Designing a nanobody against a DUF2262 domain protein

Our target was the DUF2262 domain-containing protein of Chitinophaga lutea: MQIINKQMDGQVLKGEVLLPGRAQVIQVAFEPDEEIQAPDDEFYAYLISRAAAFVASLSPEAEMAVKEQVSAEITDAAYSQDDEAPIGDAYAQLRDDLQLQQISFFPDDMVWTYSAGTIFAGNIISVQIGYDLEIIEVMVLD

Our starting nanobody, numbered sequentially along the chain like the target, was: DVQLQASGGGSVQAGGSLRLSCVASQNVSSFFALGWYRQVPGSQRERVALITAGNADYAGSVEGRFTISRDNAKNSIYLQMNNLKPEDSAVYYCRAANLVIYWGQGTQVTVSS

Computed backbone of the complex, before any changes:
Amino acid sequence: MQIINKQMDGQVLKGEVLLPGRAQVIQVAFEPDEEIQAPDDEFYAYLISRAAAFVASLSPEAEMAVKEQVSAEITDAAYSQDDEAPIGDAYAQLRDDLQLQQISFFPDDMVWTYSAGTIFAGNIISVQIGYDLEIIEVMVLD
Amino acid sequence: DVQLQASGGGSVQAGGSLRLSCVASQNVSSFFALGWYRQVPGSQRERVALITAGNADYAGSVEGRFTISRDNAKNSIYLQMNNLKPEDSAVYYCRAANLVIYWGQGTQVTVSS
């Protein structure tokens, strides 16, 4: 995995990578979780190695499946306590508005950051997700 | 936390019009679904009008008479109610939702014959 424009910002190692099947780079971050008090060079080397294995296995189909699940979770929550189905193509409209901006790699999981510039202008969608692509939590943040 | 304040209710004769307003304490662009619901005592709350991803939908009983809209600059959603009928008498609630659902306190609409 080629990480370009590497820079340290506090305890966060930042950079850019090209995911398989993409023409443009995304932002990446390598971060300690709160259990790591003093991360050293071996910590970041380990985390980059884990991220490299993950990225090598990531397909465009898997990326789309994550977008579909994120859209479903937000849409289903927004229509909770409502007996009627979502209107129009609400699932597809949100799915197609999601644009992956950044992946933050932690020792045990990741945070994927999406924009949704048409539907959630000025907000970000933060997705806590395991290396097995199991979504743990979705949040809409300012 | 998000607060929604509904207003514009009142008493009107059948055939009249009212405009309901709902002001949000944060940007309405933060919500996936924005809508108006109504409730008559002893019944379940029913969806009247909803905006999701820019598409609007209406209960069949109000279609053609009610119009939902939003104004992002004023952090507000509206319900224009025309040709009101006694059957439209209810407490009207605004709702804003993404991963969390927020309800306004409601505003009473009373339509007399």

Every structure and binding effect you will meet here was predicted by computation, and none was measured.

We began in the binder's CDR2. With tyrosine in place of Thr52, predicted binding to the target was reduced. The threonine had hydrogen-bonded to the target's Tyr79 and rested against that ring and Ile87. With tyrosine, no reliable bound structure emerged, so perhaps the spot was too tight for a ring. We kept the start as our working design.

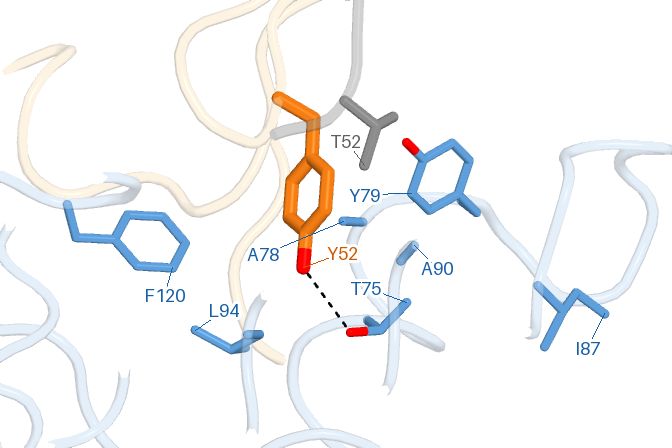
Tyrosine in place of Thr52 near target Tyr79 and Ile87, with the old side chain gray, the new one orange and the target's residues blue. Here and below, any dashes link polar atoms that lie close in one sampled model; some don't hold up in repeat predictions, and the text doesn't count them.

Round two put histidine in place of Phe32, in CDR1: a probable wash. The phenylalanine sat in a largely hydrophobic pocket formed by the target's Ile74, Thr75, Ala78, Ala90, Leu94, Ile119 and Phe120. Histidine kept most of that, let go of Ala90 and hydrogen-bonded to Thr75, while the binder's Thr52 lost its bond to Tyr79. Gains and losses may have cancelled, and we stayed with phenylalanine.

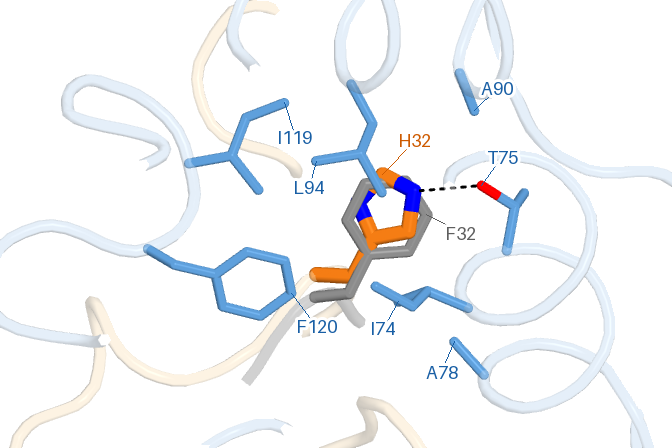
Histidine in place of Phe32 among target Ile74, Thr75, Leu94 and Phe120.

In round three, the binder bearing phenylalanine in place of Thr52 was predicted to stick far worse than the working design. Threonine's contacts with the target's Tyr79 and Ile87 again gave way to an uncertain structure. Notice that a ring did badly with or without a hydroxyl, which points toward bulk as the trouble.

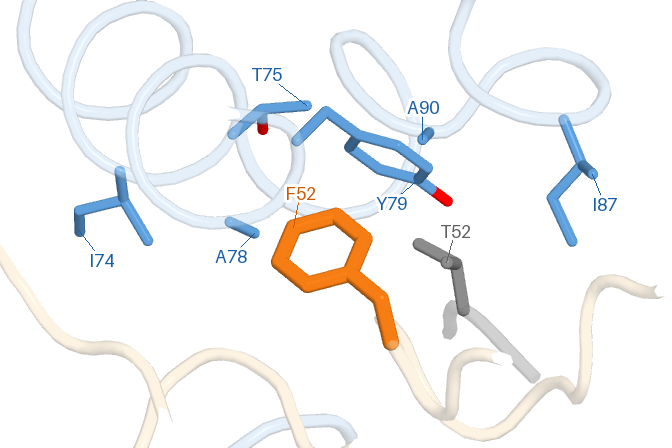
Phenylalanine in place of Thr52 near target Tyr79 and Ile87.

Round four combined proline in place of Phe32 with arginine in place of Ala53, which made for a far worse binder in the prediction. The complex could not be placed with confidence. Proline may have underfilled the pocket or bent the loop, and arginine brought length and charge where a methyl had met the target's Gln93 and Ile119. Either could be responsible, and we kept neither.

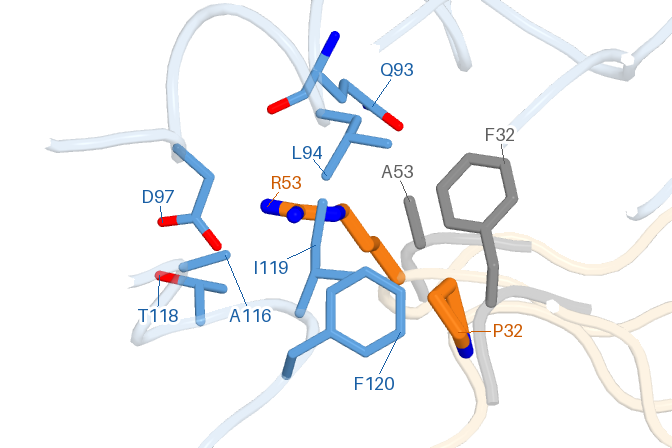
Proline in place of Phe32 and arginine in place of Ala53, laid onto the earlier pose near target Gln93, Leu94 and Ile119.

Round five tried leucine in place of Ser30 and tyrosine in place of Phe32. What these did, basically, was boost predicted binding. The serine had only grazed the target, whereas leucine lay against its Asp142. Tyrosine stayed in the pocket, hydrogen-bonding to the target's Thr75 and the backbone of Ala90, although the binder's Thr52 lost its bond to Tyr79. Either mutation might have supplied the gain, and both entered the working design.

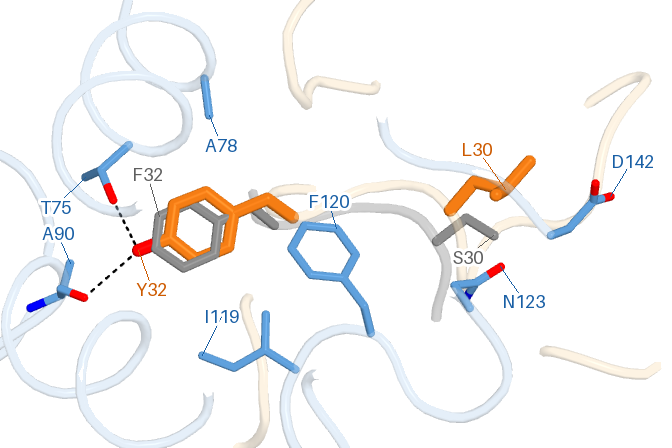
Leucine in place of Ser30 and tyrosine in place of Phe32, with target Thr75, Ala90 and Asp142.

In round six, following phenylalanine in place of Tyr32 and tyrosine in place of CDR2's Asp57, predicted binding was reduced. Position 32 lost the hydroxyl and its hydrogen bonds, while the new ring at 57 merely touched the target's Ile87, as aspartate had. The binder's Thr52 regained its bond to Tyr79, but its Arg47 lost one to the backbone of Ala85. We could not apportion the blame, and dropped both mutations.

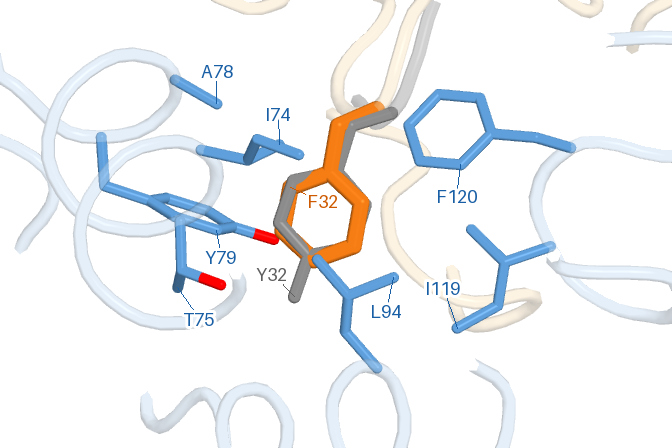
Phenylalanine in place of Tyr32 near target Thr75, Leu94 and Phe120.

Round seven revisited phenylalanine in place of Thr52: a probable impairment, and a large one. In this working design the threonine simply leaned on the target's Ile87, yet replacing it still left no dependable bound structure. That suggests its compactness mattered more than its earlier hydrogen bond.

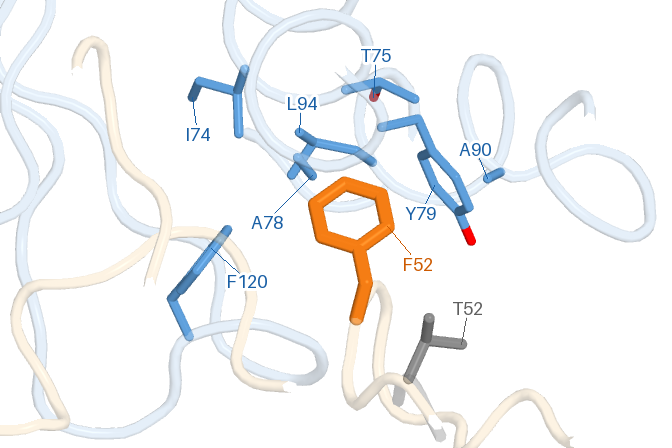
Phenylalanine in place of Thr52 near target Ala78, Tyr79 and Ala90.

In round eight, the binder bearing isoleucine in place of Leu34 and phenylalanine in place of Thr52 was expected to stick far worse than the working design. Leu34, in CDR1, had no consistent contact with the target, and the variant's placement was uncertain. The phenylalanine had been damaging by itself, so all we learned about isoleucine was that it offered no rescue.

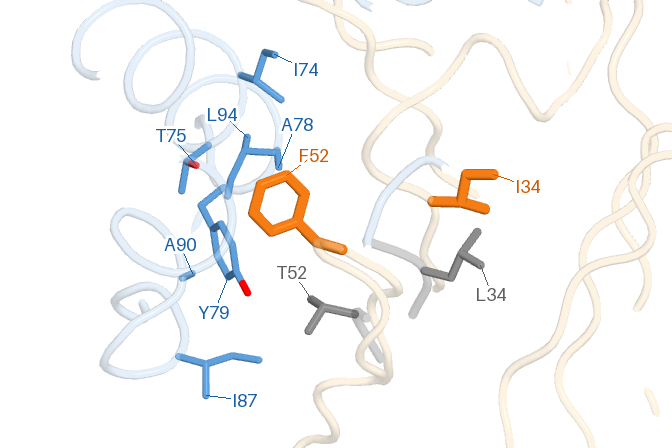
Isoleucine in place of Leu34 and phenylalanine in place of Thr52, with target Tyr79 and Ile87.

In round nine, glycine in place of Asn55 made for a worse binder, as modelled. This CDR2 asparagine had hydrogen-bonded to the target's Gln93, while glycine only brushed Ile87. Removing the side chain probably cost both contact and some firmness in the loop, so the asparagine stayed.

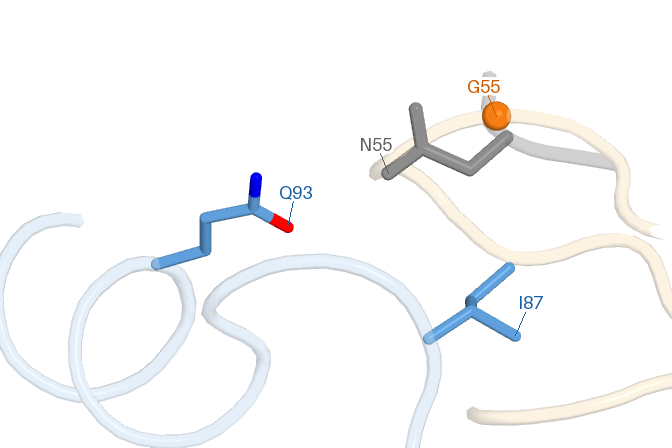
Glycine in place of Asn55 near target Ile87 and Gln93.

Round ten put threonine in place of Ala33, in CDR1, and the effect was to boost predicted binding. Alanine had made no lasting contact, but threonine reached the target's Tyr79, and the binder's Asn55 also settled against Ile87. A slightly larger side chain seems to have filled a gap beside the aromatic ring. We carried it forward.

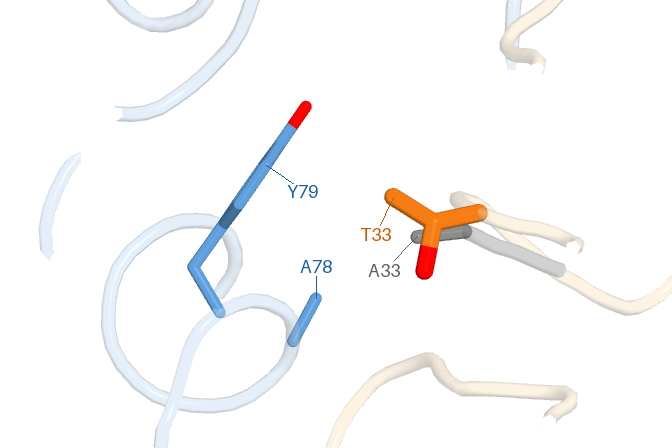
Threonine in place of Ala33 beside target Ala78 and Tyr79.

Round eleven took us to CDR3. Following arginine in place of Ile101, computed binding was greatly reduced. Isoleucine had nestled against the target's Ser80 and Gln81, whereas arginine only skimmed Ala77 and Ser80. The binder gained contacts with Asn123, but lost the salt bridge from its Arg47 to Asp82 and the hydrogen bond from its Tyr32 to Thr75. Even beside an acidic loop, a compact hydrophobic residue apparently served better than an added positive charge.

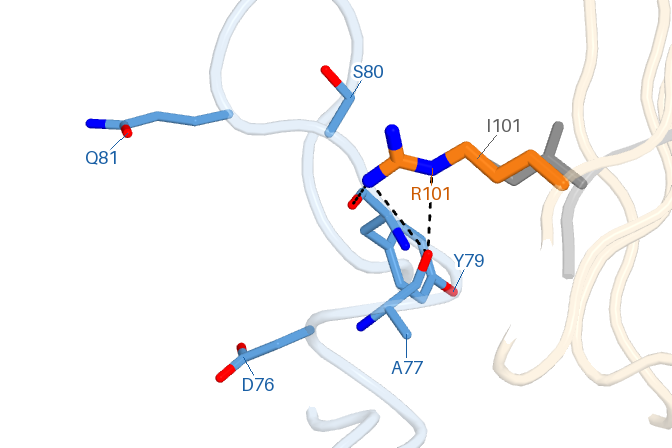
Arginine in place of Ile101 near target Ala77, Ser80 and Gln81.

Round twelve tried tyrosine in place of Asn98, also in CDR3: probable impairment, by a wide margin. Both residues made a backbone-to-backbone hydrogen bond with the target's Ala78 and touched Phe120, and tyrosine even reached Val140. So the contacts do not explain this loss. We kept the asparagine.

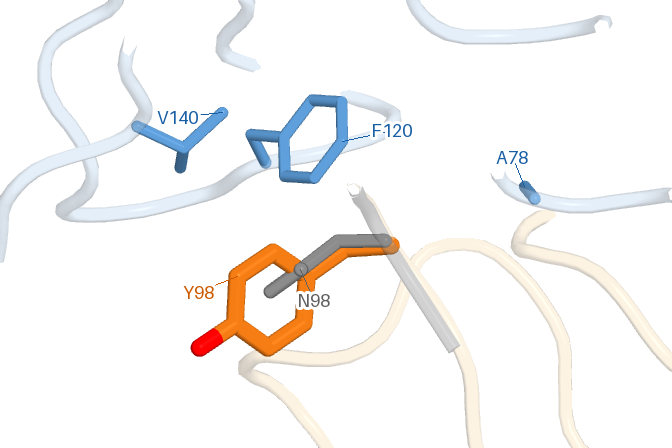
Tyrosine in place of Asn98 with target Ala78, Phe120 and Val140.

In round thirteen, the binder bearing methionine in place of Tyr32 was predicted to stick better than the working design, and replaced it. Methionine gave up the tyrosine's hydrogen bonds and its contact with the target's Ile119, but fitted against Ile74, Thr75, Ala78, Ala90, Leu94 and Phe120. Nearby, the binder's Ser29 gained hydrogen bonds to Asn123 and its Leu30 came to rest there, while its Asn55 lost the bond to Gln93. A flexible, nonpolar chain may have matched the pocket more closely than a rigid ring.

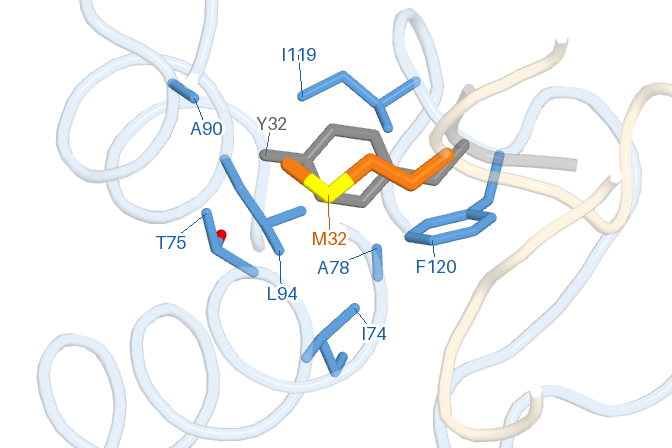
Methionine in place of Tyr32 among target Ile74, Ala90, Leu94 and Phe120.

In round fourteen, valine in place of Asn55 and serine in place of Asn98 made for a much worse predicted binder. Valine loosened the contact with the target's Ile87, while serine preserved the backbone bond to Ala78 and the contact with Phe120. Those modest changes hardly account for so large a loss. Both asparagines stayed, each having also resisted replacement on its own.

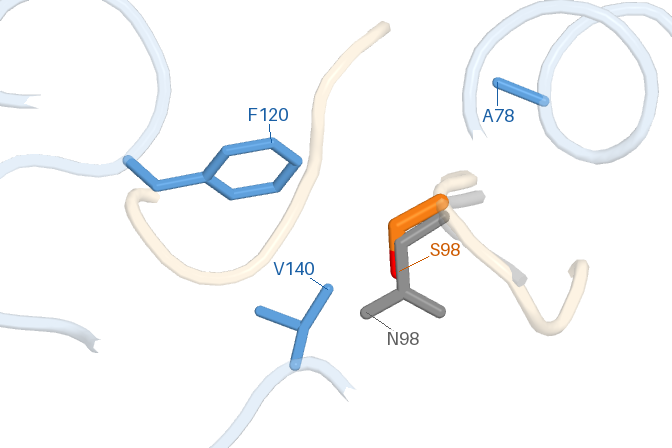
Serine in place of Asn98 with target Ala78, Phe120 and Val140.

Round fifteen paired valine in place of Ser29 with isoleucine in place of Ala97. What that did was sharply reduce predicted binding, leaving no trustworthy structure. Valine lacked the hydroxyl of a serine that had hydrogen-bonded to the target's Asn123 and the backbone of Ala121. Isoleucine may have crowded the spot in CDR3 where alanine met the target's Ala78. We discarded the pair without knowing which mattered more.

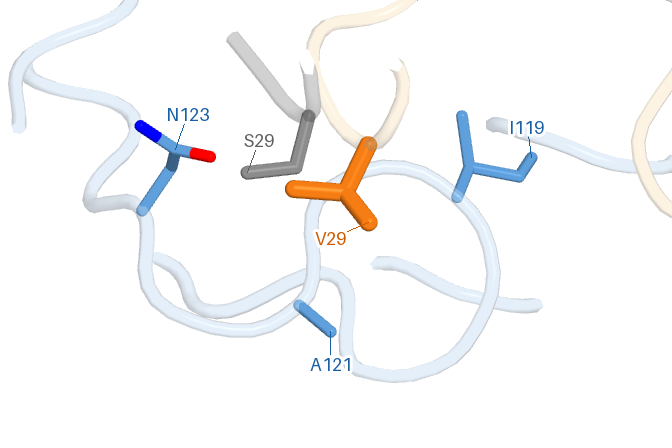
Valine in place of Ser29 near target Ala121 and Asn123.

In round sixteen, following leucine in place of Phe31 and leucine in place of Ala97, predicted binding was again greatly reduced. The binding arrangement became uncertain. Phe31 had made only glancing contact with the target's Ile119 and Phe120, though it might have supported CDR1. Since both variants enlarging Ala97 fared badly, crowding against the target's Ala78 was a reasonable suspect, but we never tested that position alone.

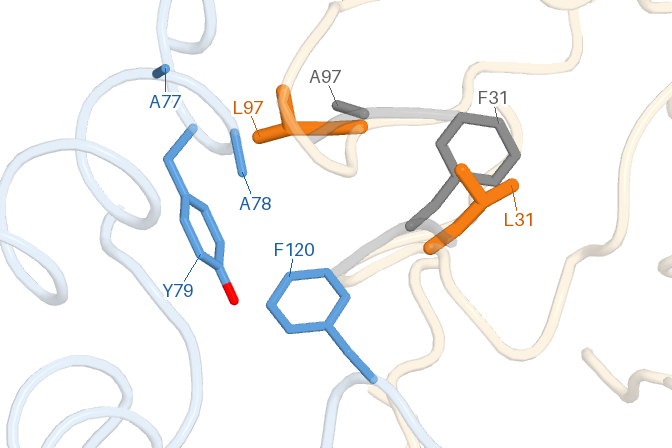
Leucine in place of both Phe31 and Ala97, laid onto the earlier pose near target Ala78 and Phe120.

Round seventeen put lysine in place of Met32: probable severe impairment. No convincing complex emerged. Lysine is about as long and flexible as methionine, but its tip is charged, and burying that among the target's Ile74, Leu94 and Phe120 would likely be costly. Methionine stayed.

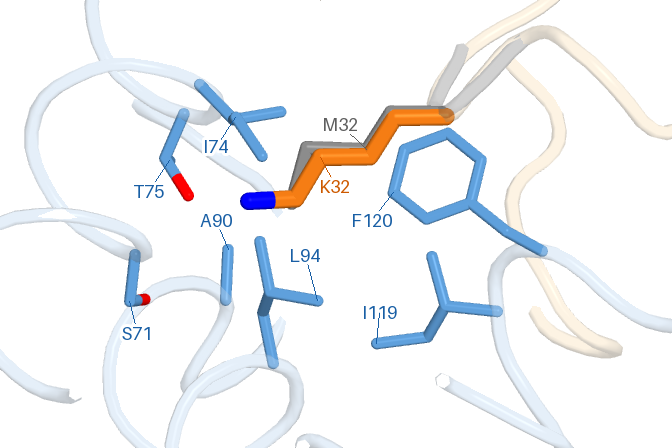
Lysine in place of Met32, laid onto the earlier pose among target Ile74, Leu94 and Phe120.

In round eighteen, the binder bearing aspartate in place of Ser29 and tryptophan in place of Leu99 was expected to stick far worse than the working design. Its position on the target was unresolved. Aspartate may have disturbed the serine's hydrogen bonds, and tryptophan may have overfilled the patch where CDR3's leucine met the target's Ile74, Val138 and Met139. We could not separate the two, and kept neither.

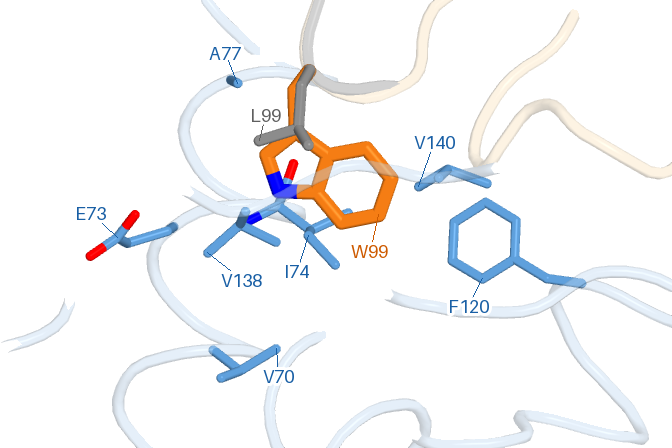
Tryptophan in place of Leu99, laid onto the earlier pose near target Ile74, Val138 and Val140.

That left the design from round thirteen as the best overall. It carried leucine in place of Ser30, methionine in place of Phe32 and threonine in place of Ala33, all in CDR1. It had a confidently modelled interface and was predicted to bind far better than the start.

Here is its sequence: DVQLQASGGGSVQAGGSLRLSCVASQNVSLFMTLGWYRQVPGSQRERVALITAGNADYAGSVEGRFTISRDNAKNSIYLQMNNLKPEDSAVYYCRAANLVIYWGQGTQVTVSS

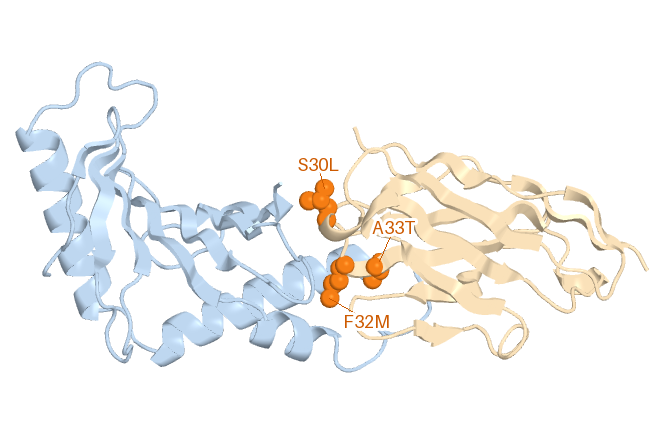
The whole final complex, with the target pale blue, the binder pale orange and the side chains that differ from the start as orange spheres.

So what does this target want? The predictions favored an uncharged side chain at binder position 32, filling the pocket around the target's Ile74, Leu94 and Phe120, and methionine did best of those tried. Beside it, they favored threonine at 33 against the target's Tyr79. The best design also had leucine at 30 and a hydrogen-bonding serine at 29, both meeting the target's Asn123.

In CDR2, the predictions favored compact threonine at 52 and asparagine at 55, next to the target's Ile87. In CDR3, they favored asparagine at 98 and isoleucine at 101, with small Ala97 and hydrophobic Leu99 supported only by paired mutations. The binder's Tyr37 and Arg47 held the target's Asp82, and its Arg95 bonded to the backbone of Ala78 and Ser80, though none of these was varied.

The predictions argued against aromatic rings at binder positions 52 and 98, positive charge at 32 and 101, glycine at 55 and, more tentatively, extra bulk at 97 and 99. Overall, they favored a closer fit in CDR1, with the other loops left as they were.